The target, a four-helix bundle protein from Candidatus Woesebacteria bacterium RBG_13_36_22: MIDCFDEVFDEVNKQLELITVTSEGLAESKERAANFLVVEAVLIEYLRQIDGELAKRSSLKDATFANKINRVAGKNITERKINIATDEEYASIRESFEELDALREWVKGHIKIFENAHIMYRGFSREDR

The starting design, a 63-residue minibinder: SLEEEFRRVLAEVRTLRELGRVYDAVYAAVERADDPEEFFEAIELLQIQNEKFKRLIEERRRR

Here is the predicted structure of the unmutated complex.
Amino acid sequence: MIDCFDEVFDEVNKQLELITVTSEGLAESKERAANFLVVEAVLIEYLRQIDGELAKRSSLKDATFANKINRVAGKNITERKINIATDEEYASIRESFEELDALREWVKGHIKIFENAHIMYRGFSREDR
Amino acid sequence: SLEEEFRRVLAEVRTLRELGRVYDAVYAAVERADDPEEFFEAIELLQIQNEKFKRLIEERRRR
């Protein structure tokens, strides 16, 4: 799932560049408005894949926490919670989860960007004299 | 220039979490844009941030 990042990232940035390039007329503005919706749809599908993988990483993180909380050093549950944060295996799983969550937020933000770009170019395609 | 100042801010960002806060500011600027010029300026800043985002992702892949 995260494997598609480079392809998605490259397409997103190519399309972002087109947002700022002067359109040659109403027909081109209409074509861009349509293309920005296609990018949005690609990102929505990517987001669904990311959400699925996040659920898996969340479950693994929780299972690892539950398995380790009674095995890490600490006099009480509070101290063991602090110590588990530095446990190498748990920290690695948490980092993996946090990295994917950052990607999720990046995708969500760009969905909004292309929705706004679509609306703007739809307006351009309909401008009166 | 605004781009030069923005690149200086980004040079100090070291983590995806820190970059997320910078993204929030640019997303807000997009939402506040009243005309196409303001929107285009925000998009140009977003492109610069995306360069940093990919670099940070690649660094974490390497450990």
């Amino acid at each position: 799932m995260i494997d598609c990042f480079d392809e998605v990232f490259d397409e997103v940035n190519k399309q972002l560049e087109l947002i700022t390039v002067t359109s040659e007329g109403l027909a081109e503005s209409k074509e861009r408005a349509a293309n920005f919706l296609v990018v949005e749809a690609v990102l929505i599908e990517y987001l669904r894949q990311i959400d699925g993988e996040l659920a898996k990483r969340s479950s693994l993180k929780d299972a690892t926490f539950a398995n380790k909380i009674n095995r890490v050093a600490g006099k009480n549950i509070t101290e063991r919670k602090i110590n588990i944060a530095t446990d190498e295996e748990y920290a690695s799983i948490r980092e993996s989860f946090e990295e994917l969550d950052a990607l999720r937020e990046w995708v969500k933000g760009h969905i909004k960007i292309f929705e706004n770009a679509h609306i703007m170019y739809r307006g351009f395609s309909r401008e009166d004299r | 220039s605004l781009e030069e100042e923005f690149r200086r801010v980004l040079a100090e960002v070291r983590t995806l979490r820190e970059l997320g806060r910078v993204y929030d500011a640019v997303y807000a600027a997009v939402e506040r844009a009243d005309d196409p010029e303001e929107f285009f300026e925000a998009i140009e800043l977003l492109q610069i941030q995306n360069e940093k985002f990919k670099r940070l992702i690649e660094e974490r892949r390497r450990r």

The binder laid its second and third helices along a largely hydrophobic strip of the target. Near one end were the target's Phe5, Phe9 and Leu103, bordered by acidic residues. Trp106 lay further along, beside the polar Asn13 and His110, and the strip continued through Leu16, Ile19 and Ile113 to Met120 and Phe124.

All structures and effects on binding described here were computed, not measured. Each variant was made from the best design so far, the incumbent, and compared with it. Substituted residues always belong to the binder.

## Variant 1: position 17

Arg17, which formed a salt bridge with the target's Glu98, was changed to Ser. Predicted binding was essentially unchanged, and the starting design remained the incumbent. Serine made no lasting contact, so the bridge probably contributed little, as is common for ion pairs exposed to water.

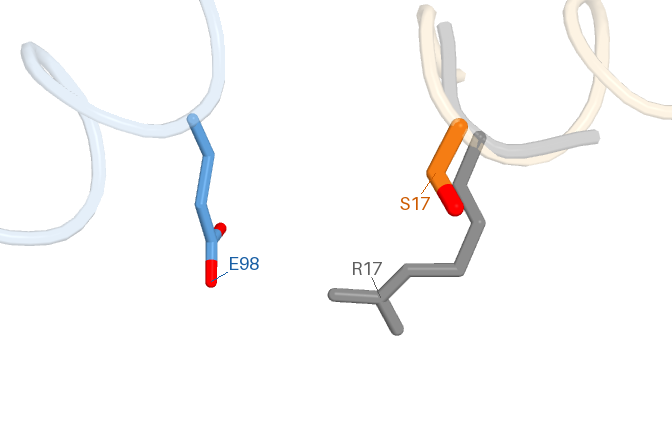
Arg17 to Ser near target Glu98, with the old side chain gray, the new one orange and the target blue. Each close-up shows one of several predicted models, with close polar atoms joined by dashes; the text goes by what most predictions agree on, which may be fewer bonds.

## Variant 2: positions 43 and 57

Ile43 to Val was paired with Ile57 to Ala. Ile43 had rested against the target's Leu16, Ile19, Thr20 and Ile113, and Ile57 against its Phe5. The pair was predicted to weaken binding and was dropped. Ala57 still reached Phe5, but Val43 lost Leu16 and Ile113. The smaller side chains probably buried less hydrophobic surface, though their separate effects were unknown.

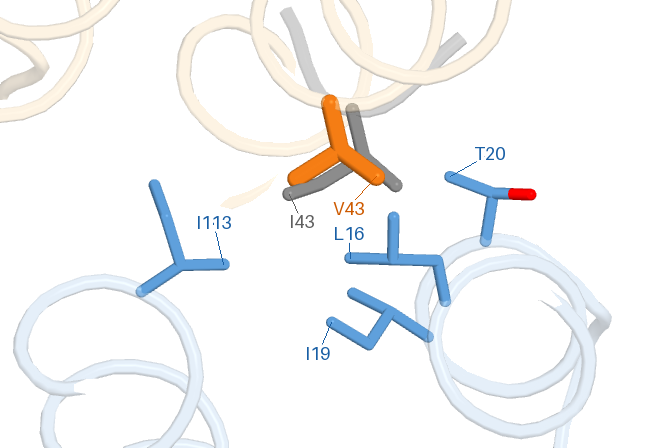
Ile43 to Val among target Leu16, Ile19, Thr20 and Ile113.

## Variant 3: positions 39 and 53

The substitutions were Phe39 to Tyr and Phe53 to Leu. Phe39 had touched the target's Ile19, Asn116, Ala117 and Met120, and Phe53 its Phe5, Leu103 and Trp106. Binding was predicted to weaken sharply, and neither was kept. Tyr39 lost Asn116 and Ala117, while Leu53 exchanged Phe5 and Leu103 for Phe9. The binder's Pro36 also left the target's Met120 and Phe124, perhaps because the added hydroxyl crowded that end.

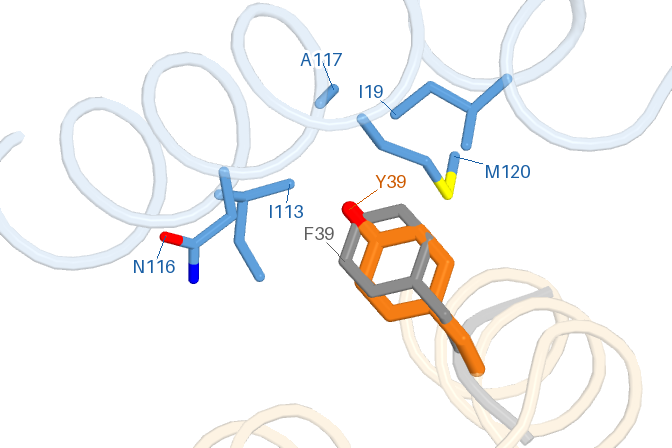
Phe39 to Tyr near target Ile19, Asn116, Ala117 and Met120.

## Variant 4: position 43

Ile43, between the target's Leu16, Ile19, Thr20 and Ile113, became Leu. This was predicted to weaken binding, so isoleucine stayed. Leucine missed the target's Leu16, and the binder's Tyr27 lost the target's Ile113. Since the two side chains are isomers, the position of the branch seemed to matter.

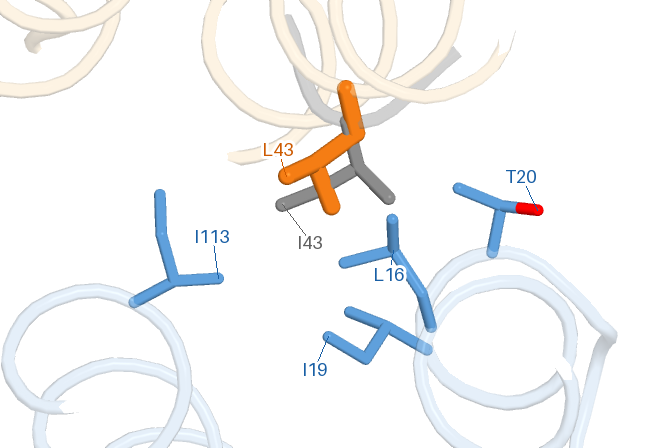
Ile43 to Leu beside target Leu16, Ile19, Thr20 and Ile113.

## Variant 5: position 50

Asn50 to Met replaced a residue that touched the target's Phe9 and hydrogen-bonded to its Asn13, Trp106 and His110. Predicted binding fell steeply, and the variant was set aside. Methionine spread toward the target's Val12 and Leu16 but made none of the hydrogen bonds. It probably left polar groups buried without partners, a cost the extra packing could not repay.

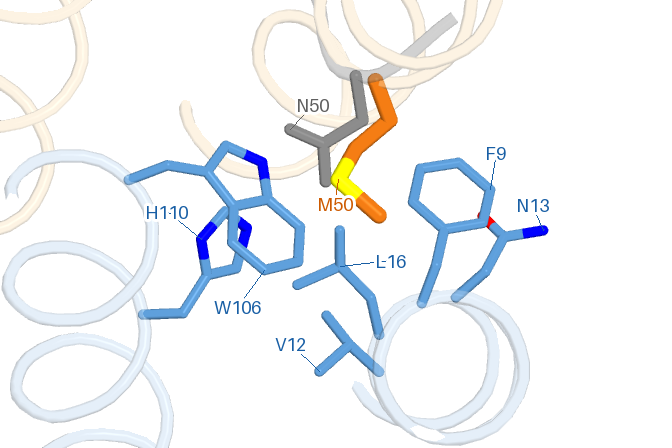
Asn50 to Met among target Phe9, Asn13, Trp106 and His110.

## Variant 6: position 40

Phe40, which covered the target's Ile19, Thr20, Met120 and Phe124, was changed to Gln. Weaker binding was predicted, and the incumbent stood. Glutamine touched Thr20 and hydrogen-bonded to the backbone of Ile19, but lost Met120 and Phe124. A polar amide may have been a poor match for these greasy surroundings.

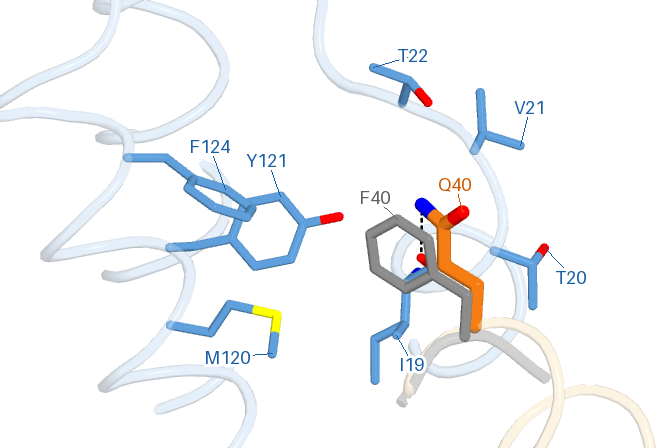
Phe40 to Gln near target Ile19, Thr20, Met120 and Phe124.

## Variant 7: positions 17 and 46

Arg17 to Asp came with Leu46 to Phe. The arginine had paired with the target's Glu98, and the leucine had touched its Leu16, His110 and Ile113. The prediction hardly moved, and neither was adopted. Asp17 made no persistent contact, again suggesting a dispensable bridge. Phe46 kept His110 and Ile113 but lost Leu16, so the added bulk brought no evident benefit.

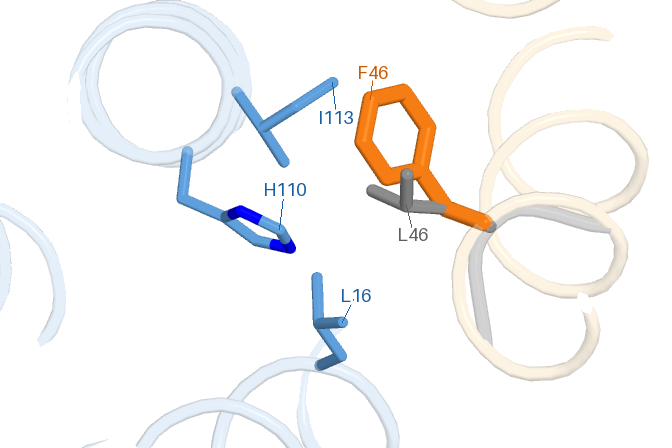
Leu46 to Phe beside target Leu16, His110 and Ile113.

## Variant 8: positions 40 and 46

Phe40 to Ile was combined with Leu46 to Ala. Phe40 had met the target's Ile19, Thr20, Met120 and Phe124, and Leu46 its Leu16, His110 and Ile113. The pair was predicted to strengthen binding, and this variant became the incumbent.

Ile40 touched only Thr20, and Ala46 merely grazed Ile113. Meanwhile the binder's Tyr23 moved its hydrogen bond from the target's Trp106 to the backbone of Ala102 and gained contact with Glu105. Removing bulk may have let the helices settle differently, but neither substitution could be credited alone.

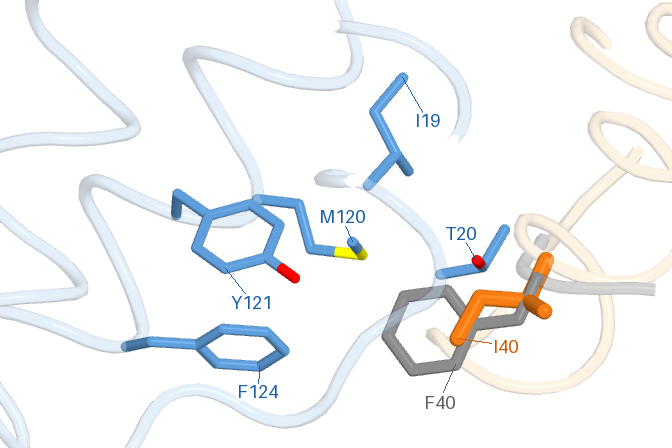
Phe40 to Ile near target Ile19, Thr20, Met120 and Phe124.

## Variant 9: positions 40 and 46

Ile40 to Leu and Ala46 to Leu altered the residues touching the target's Thr20 and grazing its Ile113, respectively. They were predicted to weaken binding greatly and were discarded. Leu40 added the target's Ile19, and Leu46 regained its original contacts, yet the binder's Tyr23 returned to its earlier arrangement. How the helices sat apparently mattered more than how much these side chains touched.

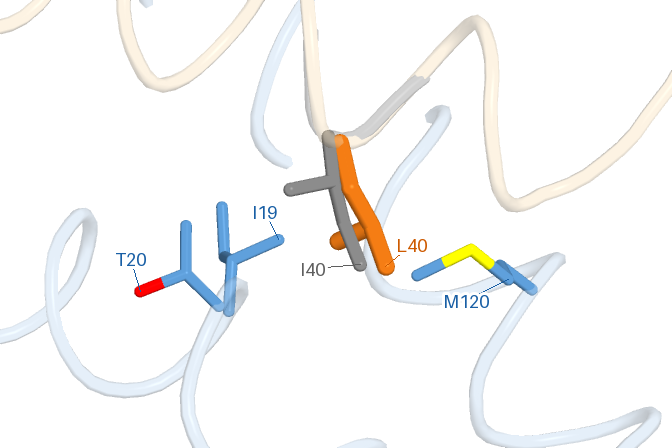
Ile40 to Leu near target Ile19, Thr20 and Met120.

## Variant 10: position 31

Glu31, salt-bridged in the incumbent to the target's Lys112, became Gln. The substitution was predicted to weaken binding and was not kept. Glutamine only brushed the lysine, and the binder's Tyr23 lost its bond to the target's Ala102. With size nearly constant, the missing charge was the likely cause.

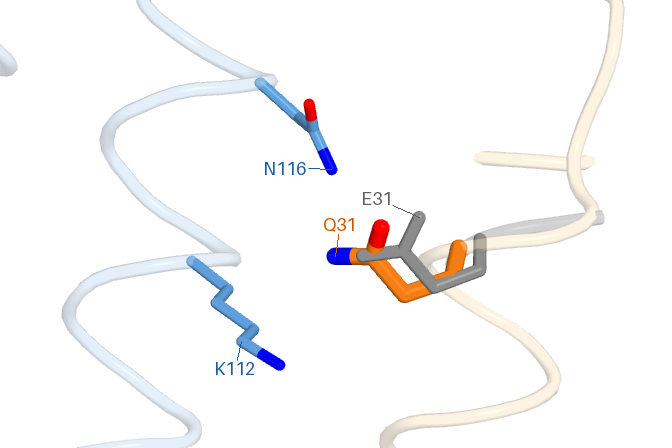
Glu31 to Gln near target Lys112 and Asn116.

## Variant 11: positions 23 and 43

Tyr23 to Lys accompanied Ile43 to Phe. Tyr23 had bonded to the target's Ala102 backbone and leaned on its Glu105 and Trp106; Ile43 had sat among its Leu16, Ile19, Thr20 and Ile113. Predicted binding was far weaker, and both were rejected. The binder could not be placed reliably, so contacts offered no explanation. Crowding at 43 or a charge beside the tryptophan could have been responsible.

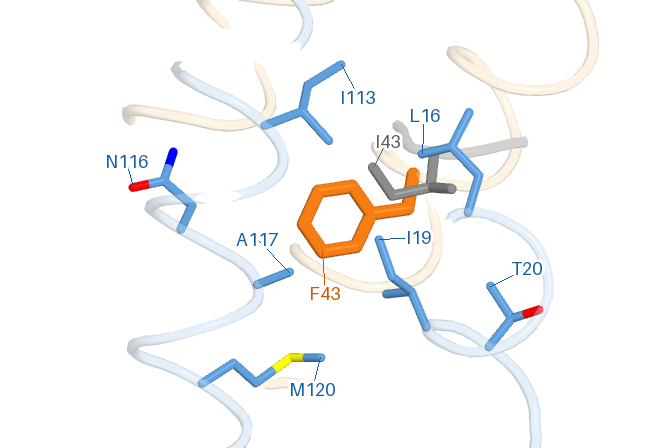
Ile43 to Phe among target Leu16, Ile19, Thr20 and Ile113.

## Variant 12: position 20

Gly20, which had no stable contact with the target, was changed to Ala. This was predicted to strengthen binding, and Ala20 joined Ile40 and Ala46 in a new incumbent. Its methyl group rested against the target's Ala102, probably filling a small gap. Alanine also favors helices more than glycine does, which may have steadied the second helix.

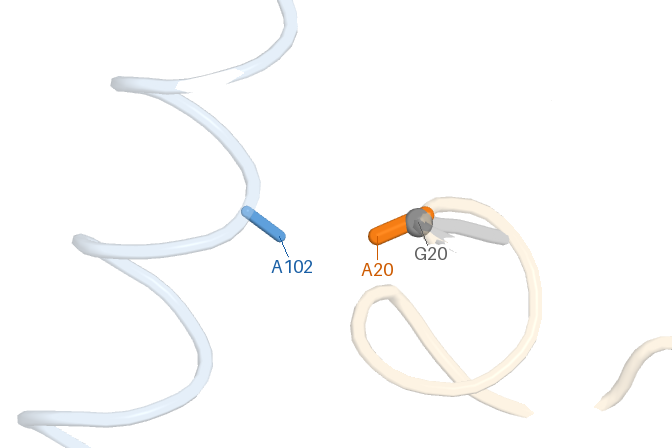
Gly20 to Ala opposite target Ala102.

## Variant 13: position 19

Leu19 to His changed another residue without lasting target contact. A large loss of binding was predicted, so leucine stayed. Histidine did not engage the target either, but the binder's Tyr23 and Tyr27 lost their hydrogen bonds to it, and the first helix met the target's Ile82 and Thr86, outside the site. Leu19 may have supported the binder's own fold.

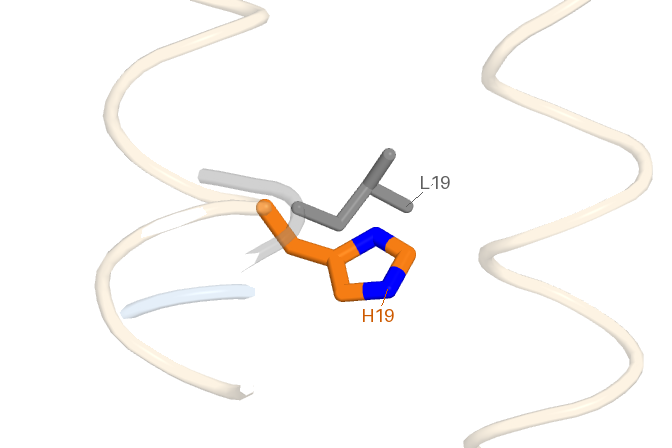
Leu19 to His, with no target residue near enough to be drawn.

## Variant 14: positions 33 and 57

Ala33 to Tyr, at a loop position clear of the target, was paired with Ile57 to Val, which lay against the target's Phe5. Together they were predicted to weaken binding severely and were abandoned. Val57 kept Phe5, and Tyr33 reached the target's Asn116 and Ile119, but the binder's Pro36 lost the target's Met120 and Phe124. The new ring may have displaced the loop, although the valine could have shared the blame.

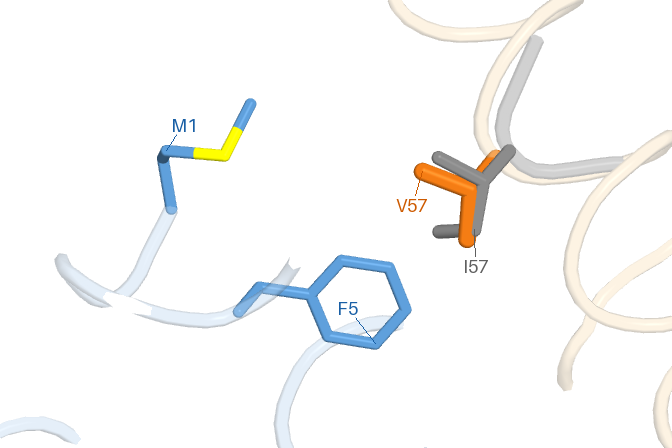
Ile57 to Val near target Met1 and Phe5.

## Variant 15: position 39

Phe39, set against the target's Ile19, Asn116, Ala117 and Met120, became Trp. The incumbent held, as the change was predicted to weaken binding. Tryptophan reached the target's Tyr121 and hydrogen-bonded to Asn116, but the binder's Pro36 again lost Met120 and Phe124. As with tyrosine, a larger ring seemed to push this end out of place.

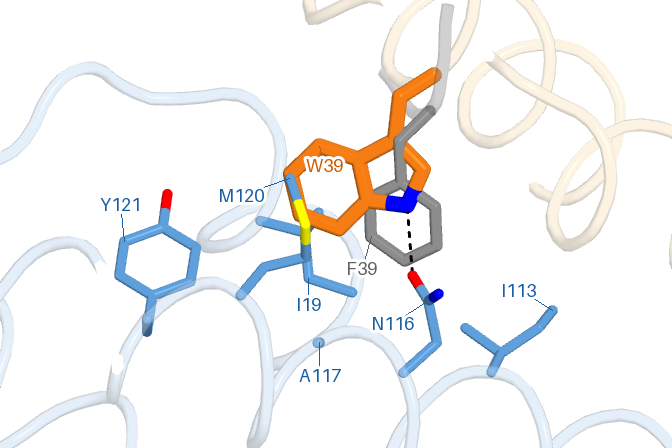
Phe39 to Trp among target Ile19, Asn116, Ala117, Met120 and Tyr121.

## Variant 16: positions 23 and 53

Tyr23 to Ala came with Phe53 to Leu. Tyr23 had engaged the target's Ala102, Glu105 and Trp106, and Phe53 its Phe5, Phe9, Leu103 and Trp106. Predicted binding stayed about level, and the incumbent was retained. Ala23 lost contact, and Leu53 kept only Phe9 and Trp106, losses that did not explain the result. Neither ring appeared essential, which cast suspicion on Tyr39 in variant 3 and suggested that the Tyr23 bond reflected a good fit more than it caused one.

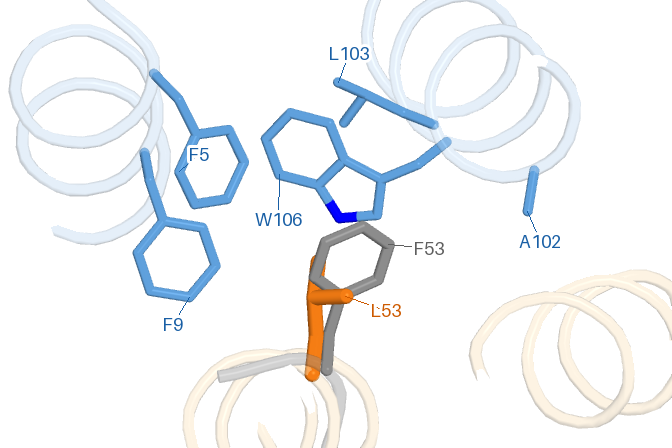
Phe53 to Leu near target Phe5, Phe9, Leu103 and Trp106.

## Variant 17: positions 50 and 61

The substitutions were Asn50 to His and Arg61 to His. Asn50 had hydrogen-bonded to the target's Asn13, Trp106 and His110, and Arg61 had paired with its Asp6. Much weaker binding was predicted, and neither was carried forward. No dependable arrangement of the complex emerged. Histidine may have been too bulky for the asparagine's niche, but the two effects could not be separated.

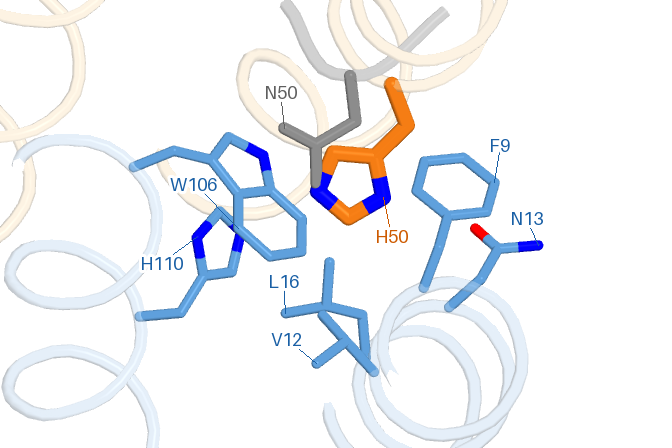
Asn50 to His among target Phe9, Asn13, Trp106 and His110.

## Variant 18: positions 16 and 50

The binder's Leu16 to Ala was joined by Asn50 to Asp. The leucine had touched the target's Glu99, and the asparagine had bonded to its Asn13, Trp106 and His110. The pair was predicted to weaken binding and was dropped. Ala16 only skimmed the target's Glu99 and Ala102, while Asp50 preserved the hydrogen bonds. Lost packing, the cost of burying a charge, or both could have accounted for this.

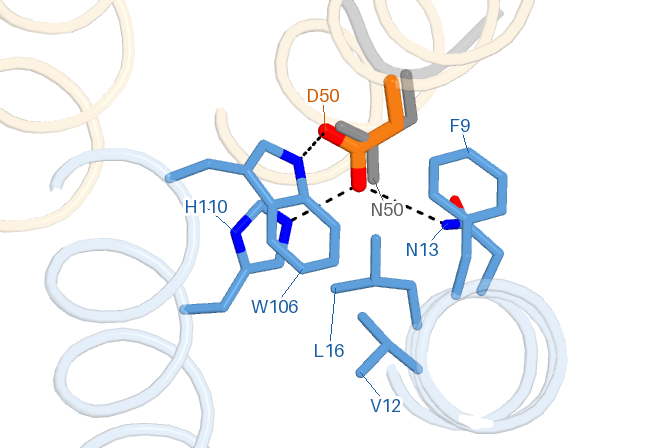
Asn50 to Asp among target Phe9, Asn13, Trp106 and His110.

## Variant 19: position 20

Ala20, resting on the target's Ala102, was changed to Asn. Binding was predicted to weaken, so alanine remained. Asparagine touched Ala102 and Glu105, but the binder's Tyr23 and Tyr27 lost their hydrogen bonds to the target's backbone. The gap probably suited a methyl group better than a larger, polar amide.

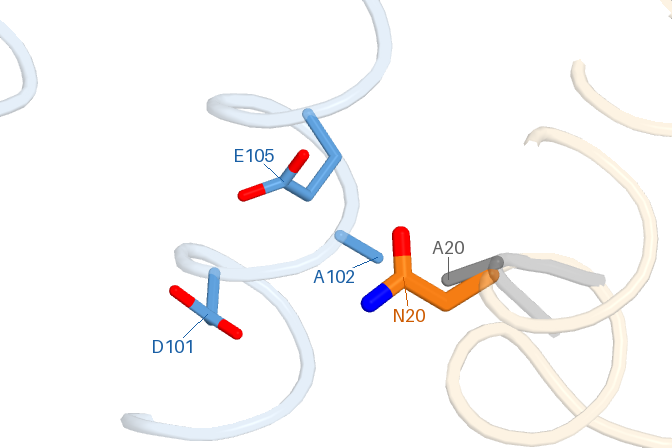
Ala20 to Asn near target Asp101, Ala102 and Glu105.

## The final design

The best design overall was variant 12, carrying Gly20 to Ala, Phe40 to Ile and Leu46 to Ala. It was predicted to bind far more strongly than the starting design, with a confidently modelled interface.

Its sequence: SLEEEFRRVLAEVRTLRELARVYDAVYAAVERADDPEEFIEAIELAQIQNEKFKRLIEERRRR

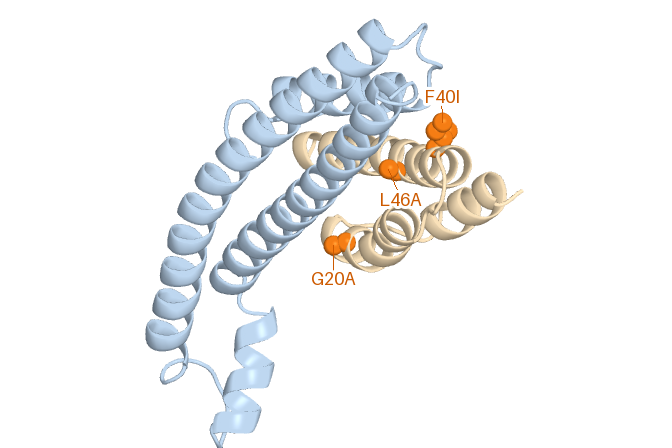
The final complex, with the target pale blue, the binder pale orange and the side chains that differ from the start as orange spheres.

## What the target wanted

The predictions favored a neutral hydrogen-bonding side chain, Asn50, facing the target's Asn13, Trp106 and His110. They favored closely fitted hydrophobic residues nearby: Ile43 against the target's Leu16, Ile19 and Ile113, and Phe39 against its Ala117 and Met120. Small Ala20 suited the gap opposite the target's Ala102, and Ile40 with Ala46 was favored as a pair. Of the charges, Glu31 near the target's Lys112 mattered, while Arg17 seemed optional. The rings at 23 and 53 could be given up together at little predicted cost.

The predictions argued against methionine at 50, larger rings at 39, reshaping 43, amides at 20 or 40, and histidine in place of the binder's Leu19. Added bulk often made new contacts while disturbing others, and the modelled interface rewarded fit over size.